# Minibinder variants against an Immunity protein 63 domain-containing protein

The target is an Immunity protein 63 domain-containing protein from Weeksellaceae.

Target sequence: MKLTFDRWERNTYDTKVIDEKKFHDIENYIIRLDGMEFTEILLEEDNTSLYICGNGEQYIISFNAGKSNFDLENDENRHTSTKKIELMIRKELNTYSARKVLAIEDALKAAEYYFEFKDKDTSLRWKEIKSKKLDENLFDFSIIHK

Starting binder: MRELLEFFRGPNYEEVKRQAVRLAGKEEGLAVARAVVAARQGPSLSPAERFRAESIYRRVRRRLAQ

Predicted starting complex, target first:
């Protein structure tokens, strides 16, 4: 399974891509997220991906399949849908809906299911996120085709 | 992301797009192209798309610096 992760060092930011064959190794990359040095990962296979960012205590999880995007939501915060929370991720403050702020256990559960099945864990609560459609025909596609 | 978008608007952006397709293949090169479109039309990328495009940009940048 393809794993992309980031690393922040003082004045530099970089990413690496590795191939992980055991979930235990992927689990270690999730656990080490601290919002400062290691802040986000992407798991990919075929036309699907699972994105996780976090600060060691709180995590944001998203799933993509083709053009469909889903955010994981926290059942415990359902009645607080208008509340916003600031998290230090990517070495800066980011604002998220409280419903989308998850614990490490949810991140690991979602990641383990994705590793095994390449899909959303349907025992968790996923909300589809509609994005503005990109008009790829307006793009300079001619520079890519050859 | 801001660095990625500024780089694609600079004088070298066409070269970076060509190198992204060459180095990352058609599918990943199109992901970078989508990031450029999103930058011009306002933020519409998913977190995964943004992070993927950032990773491709960093690989291309390292290659060009050699």
């Amino acid at each position: 399974m393809k794993l992309t992760f980031d690393r922040w060092e003082r004045n530099t930011y970089d990413t690496k891509v590795i191939d992980e064959k055991k979930f235990h190794d992927i689990e270690n990359y999730i656990i080490r997220l601290d919002g400062m040095e290691f802040t986000e990962i992407l798991l990919e296979e075929d036309n699907t991906s699972l994105y996780i960012c976090g600060n060691g205590e709180q995590y944001i999880i998203s799933f993509n399949a083709g053009k469909s995007n889903f955010d994981l939501e926290n059942d415990e915060n359902r009645h607080t849908s208008t509340k916003k929370i600031e998290l230090m991720i990517r070495k800066e403050l980011n604002t998220y809906s409280a419903r989308k702020v998850l614990a490490i256990e949810d991140a690991l559960k979602a990641a383990e299911y994705y590793f095994e099945f390449k899909d959303k864990d349907t025992s968790l609560r996923w909300k589809e996120i509609k994005s503005k459609k990109l008009d790829e025909n307006l793009f300079d596609f001619s520079i890519i085709h050859k | 992301m801001r660095e990625l978008l500024e780089f694609f608007r600079g004088p070298n952006y066409e070269e970076v797009k060509r190198q992204a397709v060459r180095l990352a293949g058609k599918e990943e090169g199109l992901a970078v192209a989508r990031a450029v479109v999103a930058a011009r039309q306002g933020p519409s990328l998913s977190p995964a798309e943004r992070f993927r495009a950032e990773s491709i940009y960093r690989r291309v940048r390292r290659r060009l610096a050699q």

Every structure and effect on binding here is a computer prediction, with nothing measured.

## 1. R52D

Would you regret ordering the binder with R52D?

Probably: predicted binding gets far worse. In helix 4, the binder's R52 lies against target L42 and forms a salt bridge with target E44. Aspartate is shorter and negative, so it likely gives up the packing and turns attraction into repulsion. The starting design remains the parent.

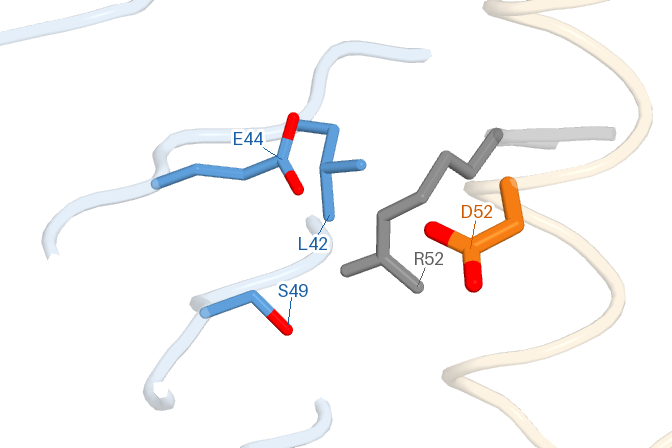
R52D is overlaid on the parent's pose, with the old side chain gray, the new one orange, and target L42, E44 and S49 blue. Each close-up shows one of several predicted models, with close polar atoms joined by dashes; the discussion ignores those that don't recur across predictions.

## 2. E27T, A33F, F51I, R52K

E27T, A33F, F51I and R52K together: good idea or bad idea for binding?

Bad idea; predicted binding drops sharply, and the variant cannot be placed reliably. The parent's F51 nestles among target strand residues T4, F5, D6, T15, E40, I41, L42 and Y51. Isoleucine may fill that site less well than a flat ring, though the other mutations could share the blame.

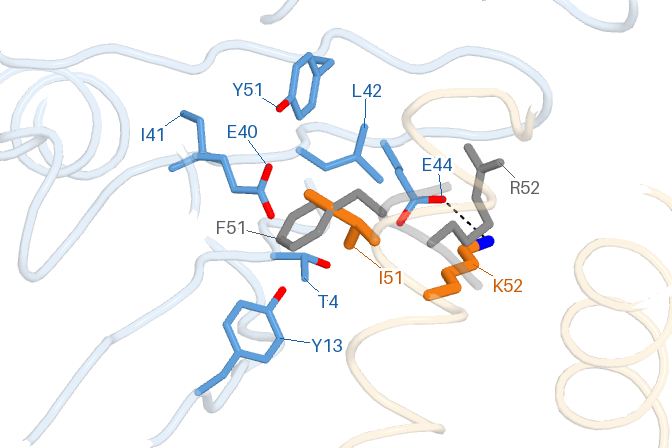
F51I and R52K are shown with target T4, E40, L42, E44 and Y51.

## 3. R50V

Does R50V disrupt the binder's association with the target?

No, it is predicted to promote association. The binder's R50 sits near target R90, another positive charge, whereas valine makes no lasting contact. The binder shifts: its Y13 meets target F139, its A48 meets target Y51, and its R62 hydrogen-bonds to the backbone of target T15. Relief of repulsion in this setting, the new placement or both may help. This variant becomes the parent.

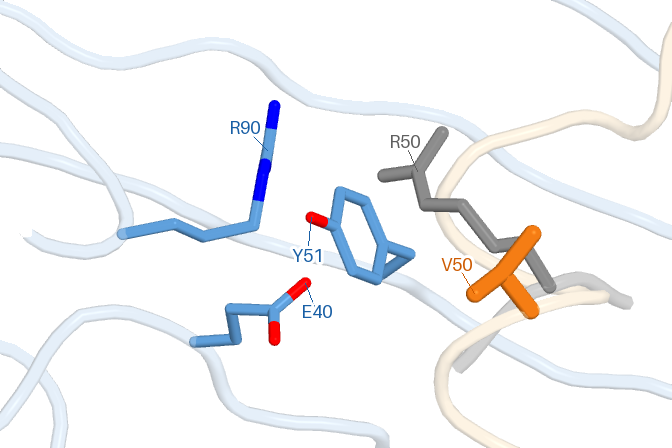
R50V is shown with target E40, Y51 and R90.

## 4. P11H, R58Y

True or false: relative to the parent, P11H with R58Y would favor binding?

False; the pair is predicted to disfavor it strongly. The binder's loop residue P11 only grazes target F141, but its R58 rests against target Y13 and D14 and hydrogen-bonds to the former's backbone. Tyrosine may be unable to reproduce that arrangement, although neither mutation is tested alone.

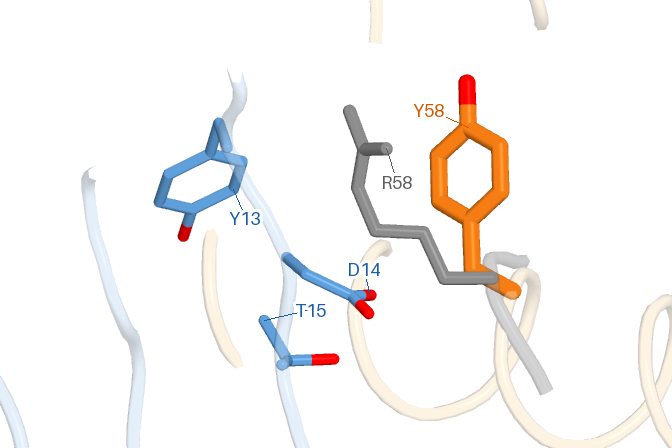
R58Y is overlaid on the parent's pose beside target Y13, D14 and T15.

## 5. A38S, Q41M, E54L, R59L

Imagine the parent changed only by A38S, Q41M, E54L and R59L. How would its affinity compare?

Predicted affinity is much lower. Methionine cannot replace the hydrogen bond from binder Q41 to the backbone of target D135, which is one possible cost. Binder A38 and E54 only brush target L134 and T15, respectively. Any benefit from removing R59's positive charge near target K2 fails to rescue the set.

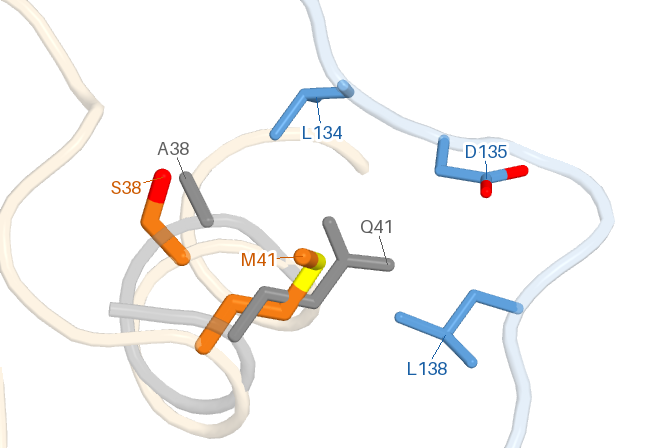
Q41M and A38S are overlaid on the parent's pose near target L134, D135 and L138.

## 6. R34Y

Is R34Y a mutation you would regret ordering?

Probably, since modelled binding is far worse. In helix 3, the binder's R34 leans on target L134 and pairs with the negative charge of target E136. Neutral tyrosine cannot keep that salt bridge, and on this parent its ring apparently offers too little in return.

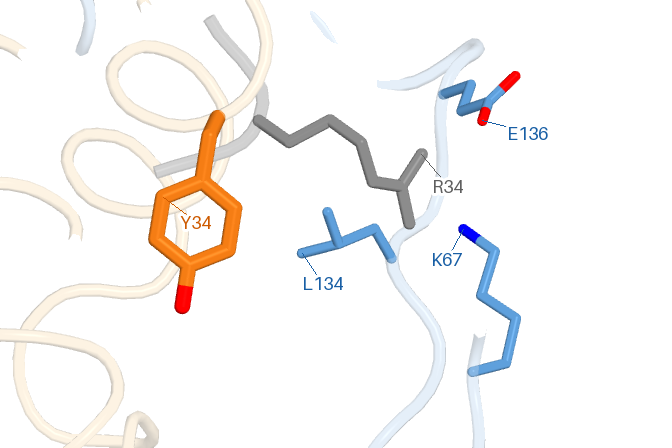
R34Y is overlaid on the parent's pose near target K67, L134 and E136.

## 7. Y13D, R34Y, A38L, V50R

Is combining Y13D, R34Y, A38L and V50R a good idea or a bad one?

A good one: predicted affinity rises. The binder repositions, and its Y34 settles against target L134, F139, F141 and I144, a hydrophobic patch suited to an aromatic ring. Its L38 meets target L134 more fully than alanine does. The restored R50 remains near target R90 but now forms a salt bridge with target E40.

Binder position 13 trades packing against target F139 for a glancing contact with target L138, whose backbone accepts a new hydrogen bond from binder K17. The binder's Q41 hydrogen bond and A48 packing are lost. Since R34Y alone fares poorly, its effect seems to depend on the accompanying mutations. All four carry forward.

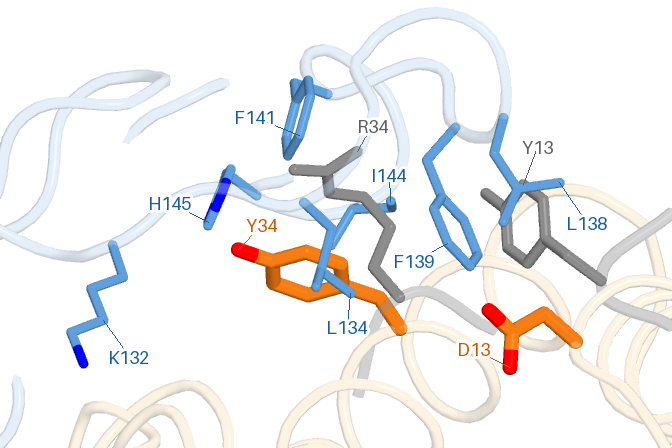
R34Y and Y13D are shown with target L134, L138, F139, F141 and I144.

## 8. L30V, A33I, E49Y, R52L

Do L30V, A33I, E49Y and R52L disrupt association?

Yes, severely, according to the prediction. The parent's L30, A33 and E49 lie against target I143, F139 and H145, respectively, and reshaping them may spoil the fit. Leucine at binder position 52 also cannot form the salt bridge to target E44. These effects cannot be separated.

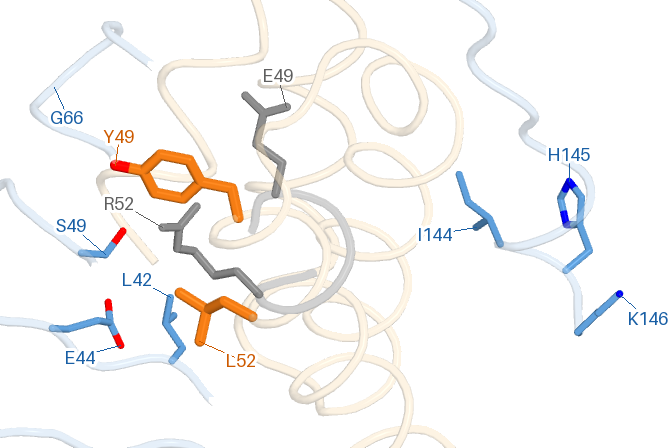
R52L and E49Y are shown with target L42, E44, I144 and H145.

## 9. E28I, R59L

True or false: E28I with R59L would favor binding?

False; computed binding is much weaker. The parent's E28 and R59 make only marginal contact with target K2 and V17, respectively. Both mutations replace charges with hydrophobic groups, but these contacts do not explain so large a loss.

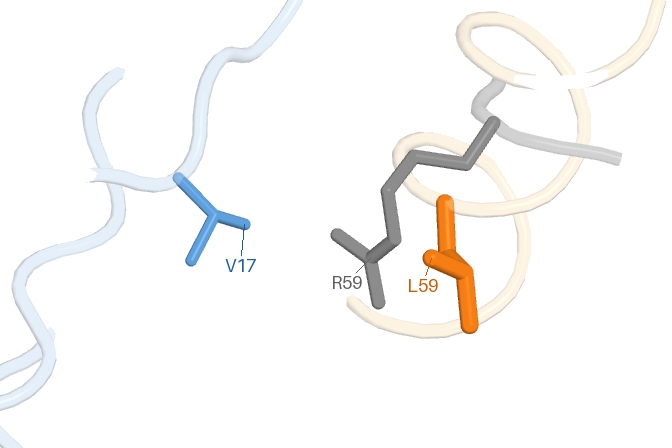
R59L is overlaid on the parent's pose beside target V17.

## 10. L38F, R52K, S55R, R58Y

Picture the parent with L38F, R52K, S55R and R58Y. How would its affinity compare?

Expected affinity is far lower, although many contacts survive. Binder F38 still meets target L134, K52 keeps target L42 and the E44 salt bridge, and Y58 stays against target Y13. However, S55R removes a hydrogen bond to target T15 and brings positive charge near target K2, while binder F51 loses touch with T15. That makes the bulky R55 a plausible, unproven cause.

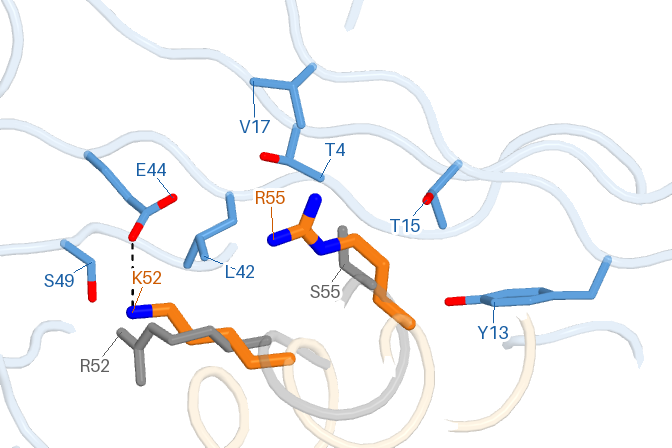
R52K and S55R are shown with target T15, V17, L42 and E44.

## 11. E27I, F51Y

Would you regret ordering E27I with F51Y?

Probably; predicted binding falls steeply. Tyrosine adds a hydroxyl to the binder's closely surrounded F51 ring, perhaps without room or a hydrogen-bond partner for it. The parent's E27 rests on target I143, so that mutation may matter too.

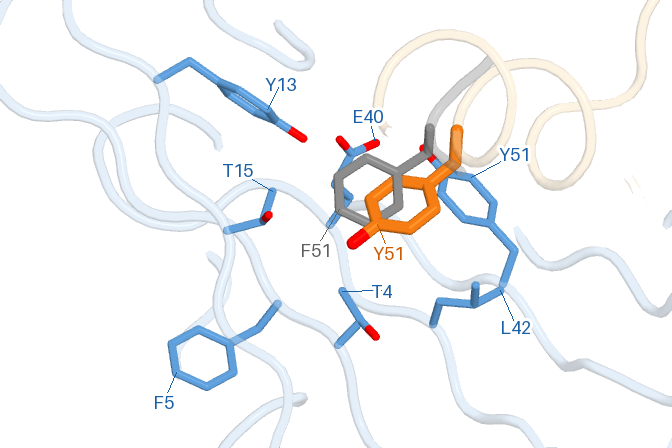
F51Y is shown with target T4, F5, T15, E40, L42 and Y51.

## 12. Y34A, E49A, R50L, R52L

Y34A, E49A, R50L and R52L: good idea or bad idea?

Bad idea; modelled affinity plunges. The alanines remove the binder's ring from the hydrophobic patch and trim the side chain facing target H145. The leucines cannot keep the salt bridges to target E40 and E44. Helices 3 and 4 probably both lose their hold.

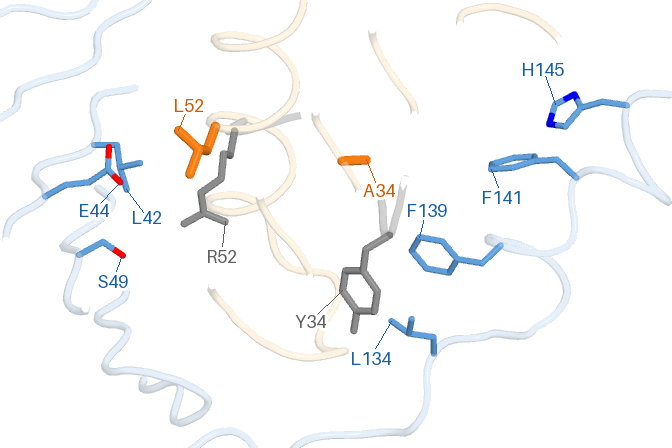
R52L and Y34A are shown with target L42, E44, L134, F139 and F141.

## 13. K26F, Q41L, R52F, R58M

Does combining K26F, Q41L, R52F and R58M disrupt association?

Yes, the predicted disruption is large. The parent's K26 and Q41 scarcely reach the target, while its R58 lies against target Y13. Hydrophobic replacements might preserve some packing, but phenylalanine cannot match R52's charge pairing with target E44, a likely contributor to the loss.

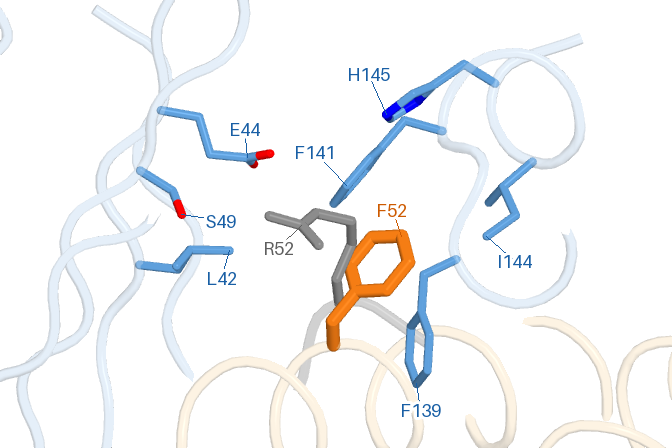
R52F is shown with target L42, E44, F139 and F141.

## 14. K26Y, Y34W, R50Q, R59I

True or false: K26Y, Y34W, R50Q and R59I together would favor binding?

False; binding is expected to suffer greatly. Tryptophan may be too large for the place binder Y34 occupies, and glutamine lacks the charge for R50's salt bridge to target E40. The parent's K26 and R59 make only faint contacts, but their replacements cannot be ruled out.

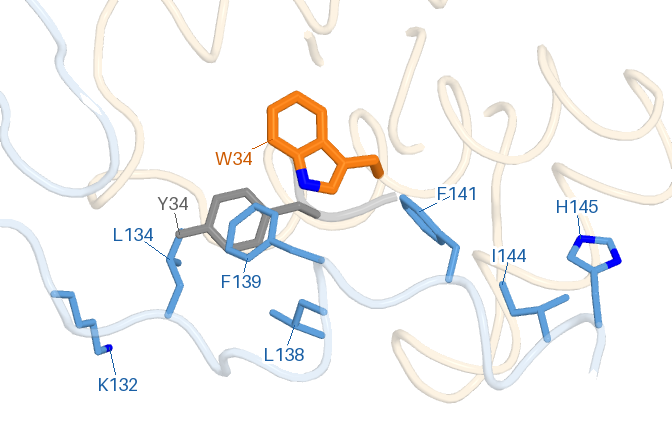
Y34W is shown with target L134, F139, F141 and I144.

## 15. V37Y

Imagine a binder that differs from the parent only by V37Y. How would its affinity compare?

Its computed affinity is much lower. The binder's V37 fits against target L134 and F139. Tyrosine meets target L138 instead, and neighboring binder L38 loses contact with target L134. The ring seems too bulky for a spot that accommodates compact valine.

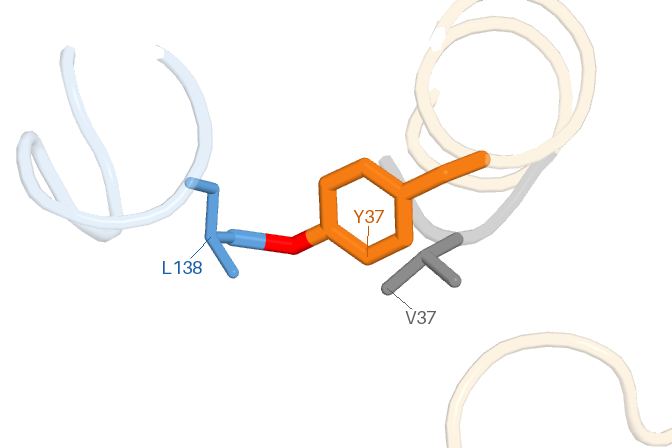
V37Y is shown beside target L138, with the parent overlaid on the variant's pose.

## 16. K26E, P43V

Is K26E with P43V an order you would regret?

No, it improves predicted binding. Binder E26 rests against target I143, which lysine only skims. In the binder's loop, V43 reaches target K132, where proline has no consistent contact; valine may suit the hydrocarbon stem of that lysine. Binder V37 loses contact with target L134, but the gains apparently outweigh this. Neither mutation can be credited alone, and both pass into the new parent.

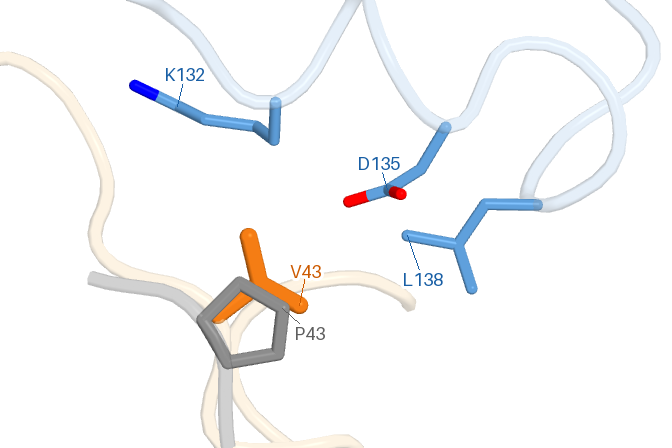
P43V is shown with target K132, D135 and L138.

## 17. F51P

F51P: good idea or bad idea for binding?

Bad idea; predicted affinity drops heavily. Proline removes the ring that the binder sets into the target's strands. It also lacks the backbone NH that helices rely on, so it may distort helix 4 while leaving the site unfilled.

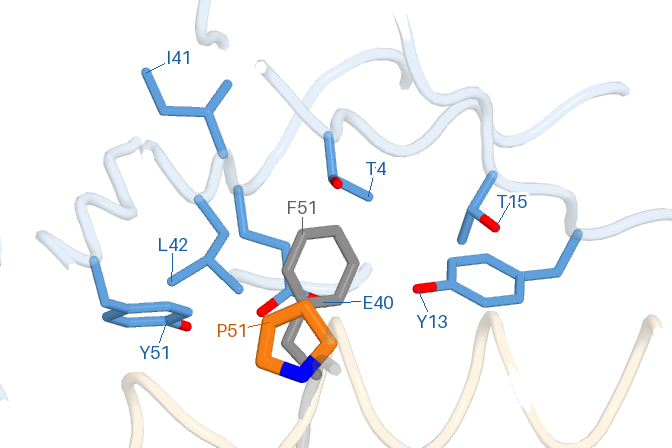
F51P is overlaid on the parent's pose among target T4, T15, E40, I41, L42 and Y51.

## 18. E26L, L30V, A33I, Y34E

Do E26L, L30V, A33I and Y34E disrupt association?

Yes, modelled association is greatly weakened. The parent's E26 and L30 touch target I143, its A33 touches target F139, and its Y34 touches target F139 and F141. None of the replacements holds a stable contact. A charged glutamate facing hydrophobic rings is a likely problem, though it is not tested separately.

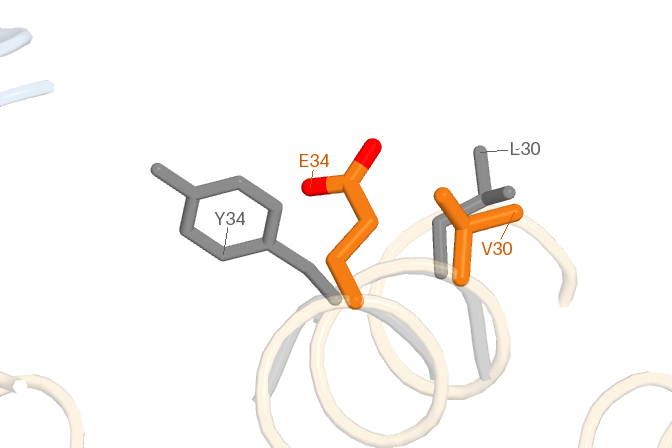
Y34E and L30V are shown with the parent overlaid on the variant's pose and no target residue near enough to draw.

## 19. R52Y, R59V

True or false: relative to the parent, R52Y with R59V would favor binding?

False; the prediction is far poorer, with no dependable placement on the target. Binder R59 only brushes target V17, so the more evident cost is that tyrosine cannot retain R52's salt bridge to target E44. R59V may contribute as well.

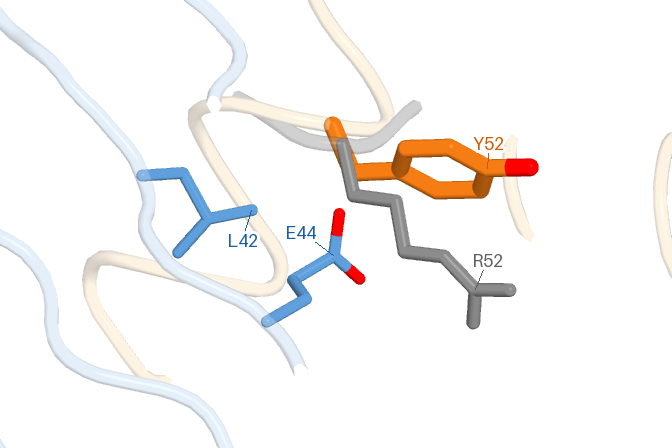
R52Y is shown with target L42 and E44.

## What the target wants from a binder

The best design is variant 16: MRELLEFFRGPNDEEVKRQAVRLAGEEEGLAVAYAVVLARQGVSLSPAERFRAESIYRRVRRRLAQ

It differs from the start by Y13D, K26E, R34Y, A38L and P43V. Its predicted binding is far better, and its interface is modelled with confidence.

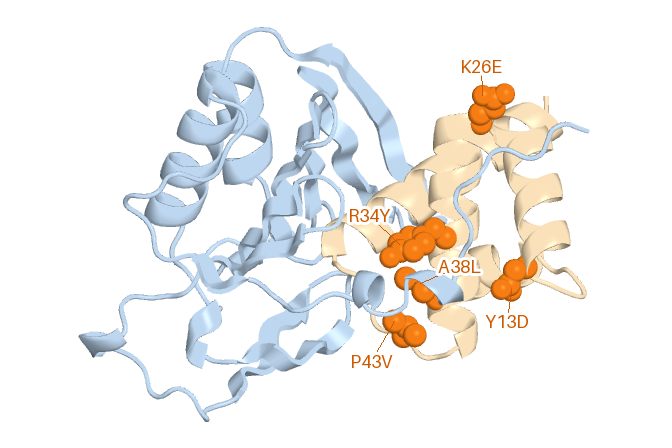
The final complex has the target in pale blue and the binder in pale orange, with side chains that differ from the start as orange spheres.

On binder helix 4, the predictions favor phenylalanine at 51, set into the target's strands, and arginine at 52, lying along target L42 to reach E44. A small hydrogen-bonding serine at 55 suits target T15. Binder arginines at 50, 58 and 62 engage target E40, Y13 and D14, respectively, although valine is preferred at 50 in the starting design, where the E40 bridge is absent.

On helix 3, they favor mostly hydrophobic packing: binder A33, Y34 and compact V37 against target F139, Y34 also against target F141, and E26 and L30 against target I143. Binder L38 and loop residue V43 add contact with target K132. Tyrosine at 34 is favored only alongside other mutations.

The clearest things to avoid, each predicted from a single mutation, are aspartate at binder position 52, proline at 51 and tyrosine at 37. Every variant replacing binder S55, R58 or R59 also fares much worse, but always with other mutations present, so the predictions support keeping those residues more tentatively.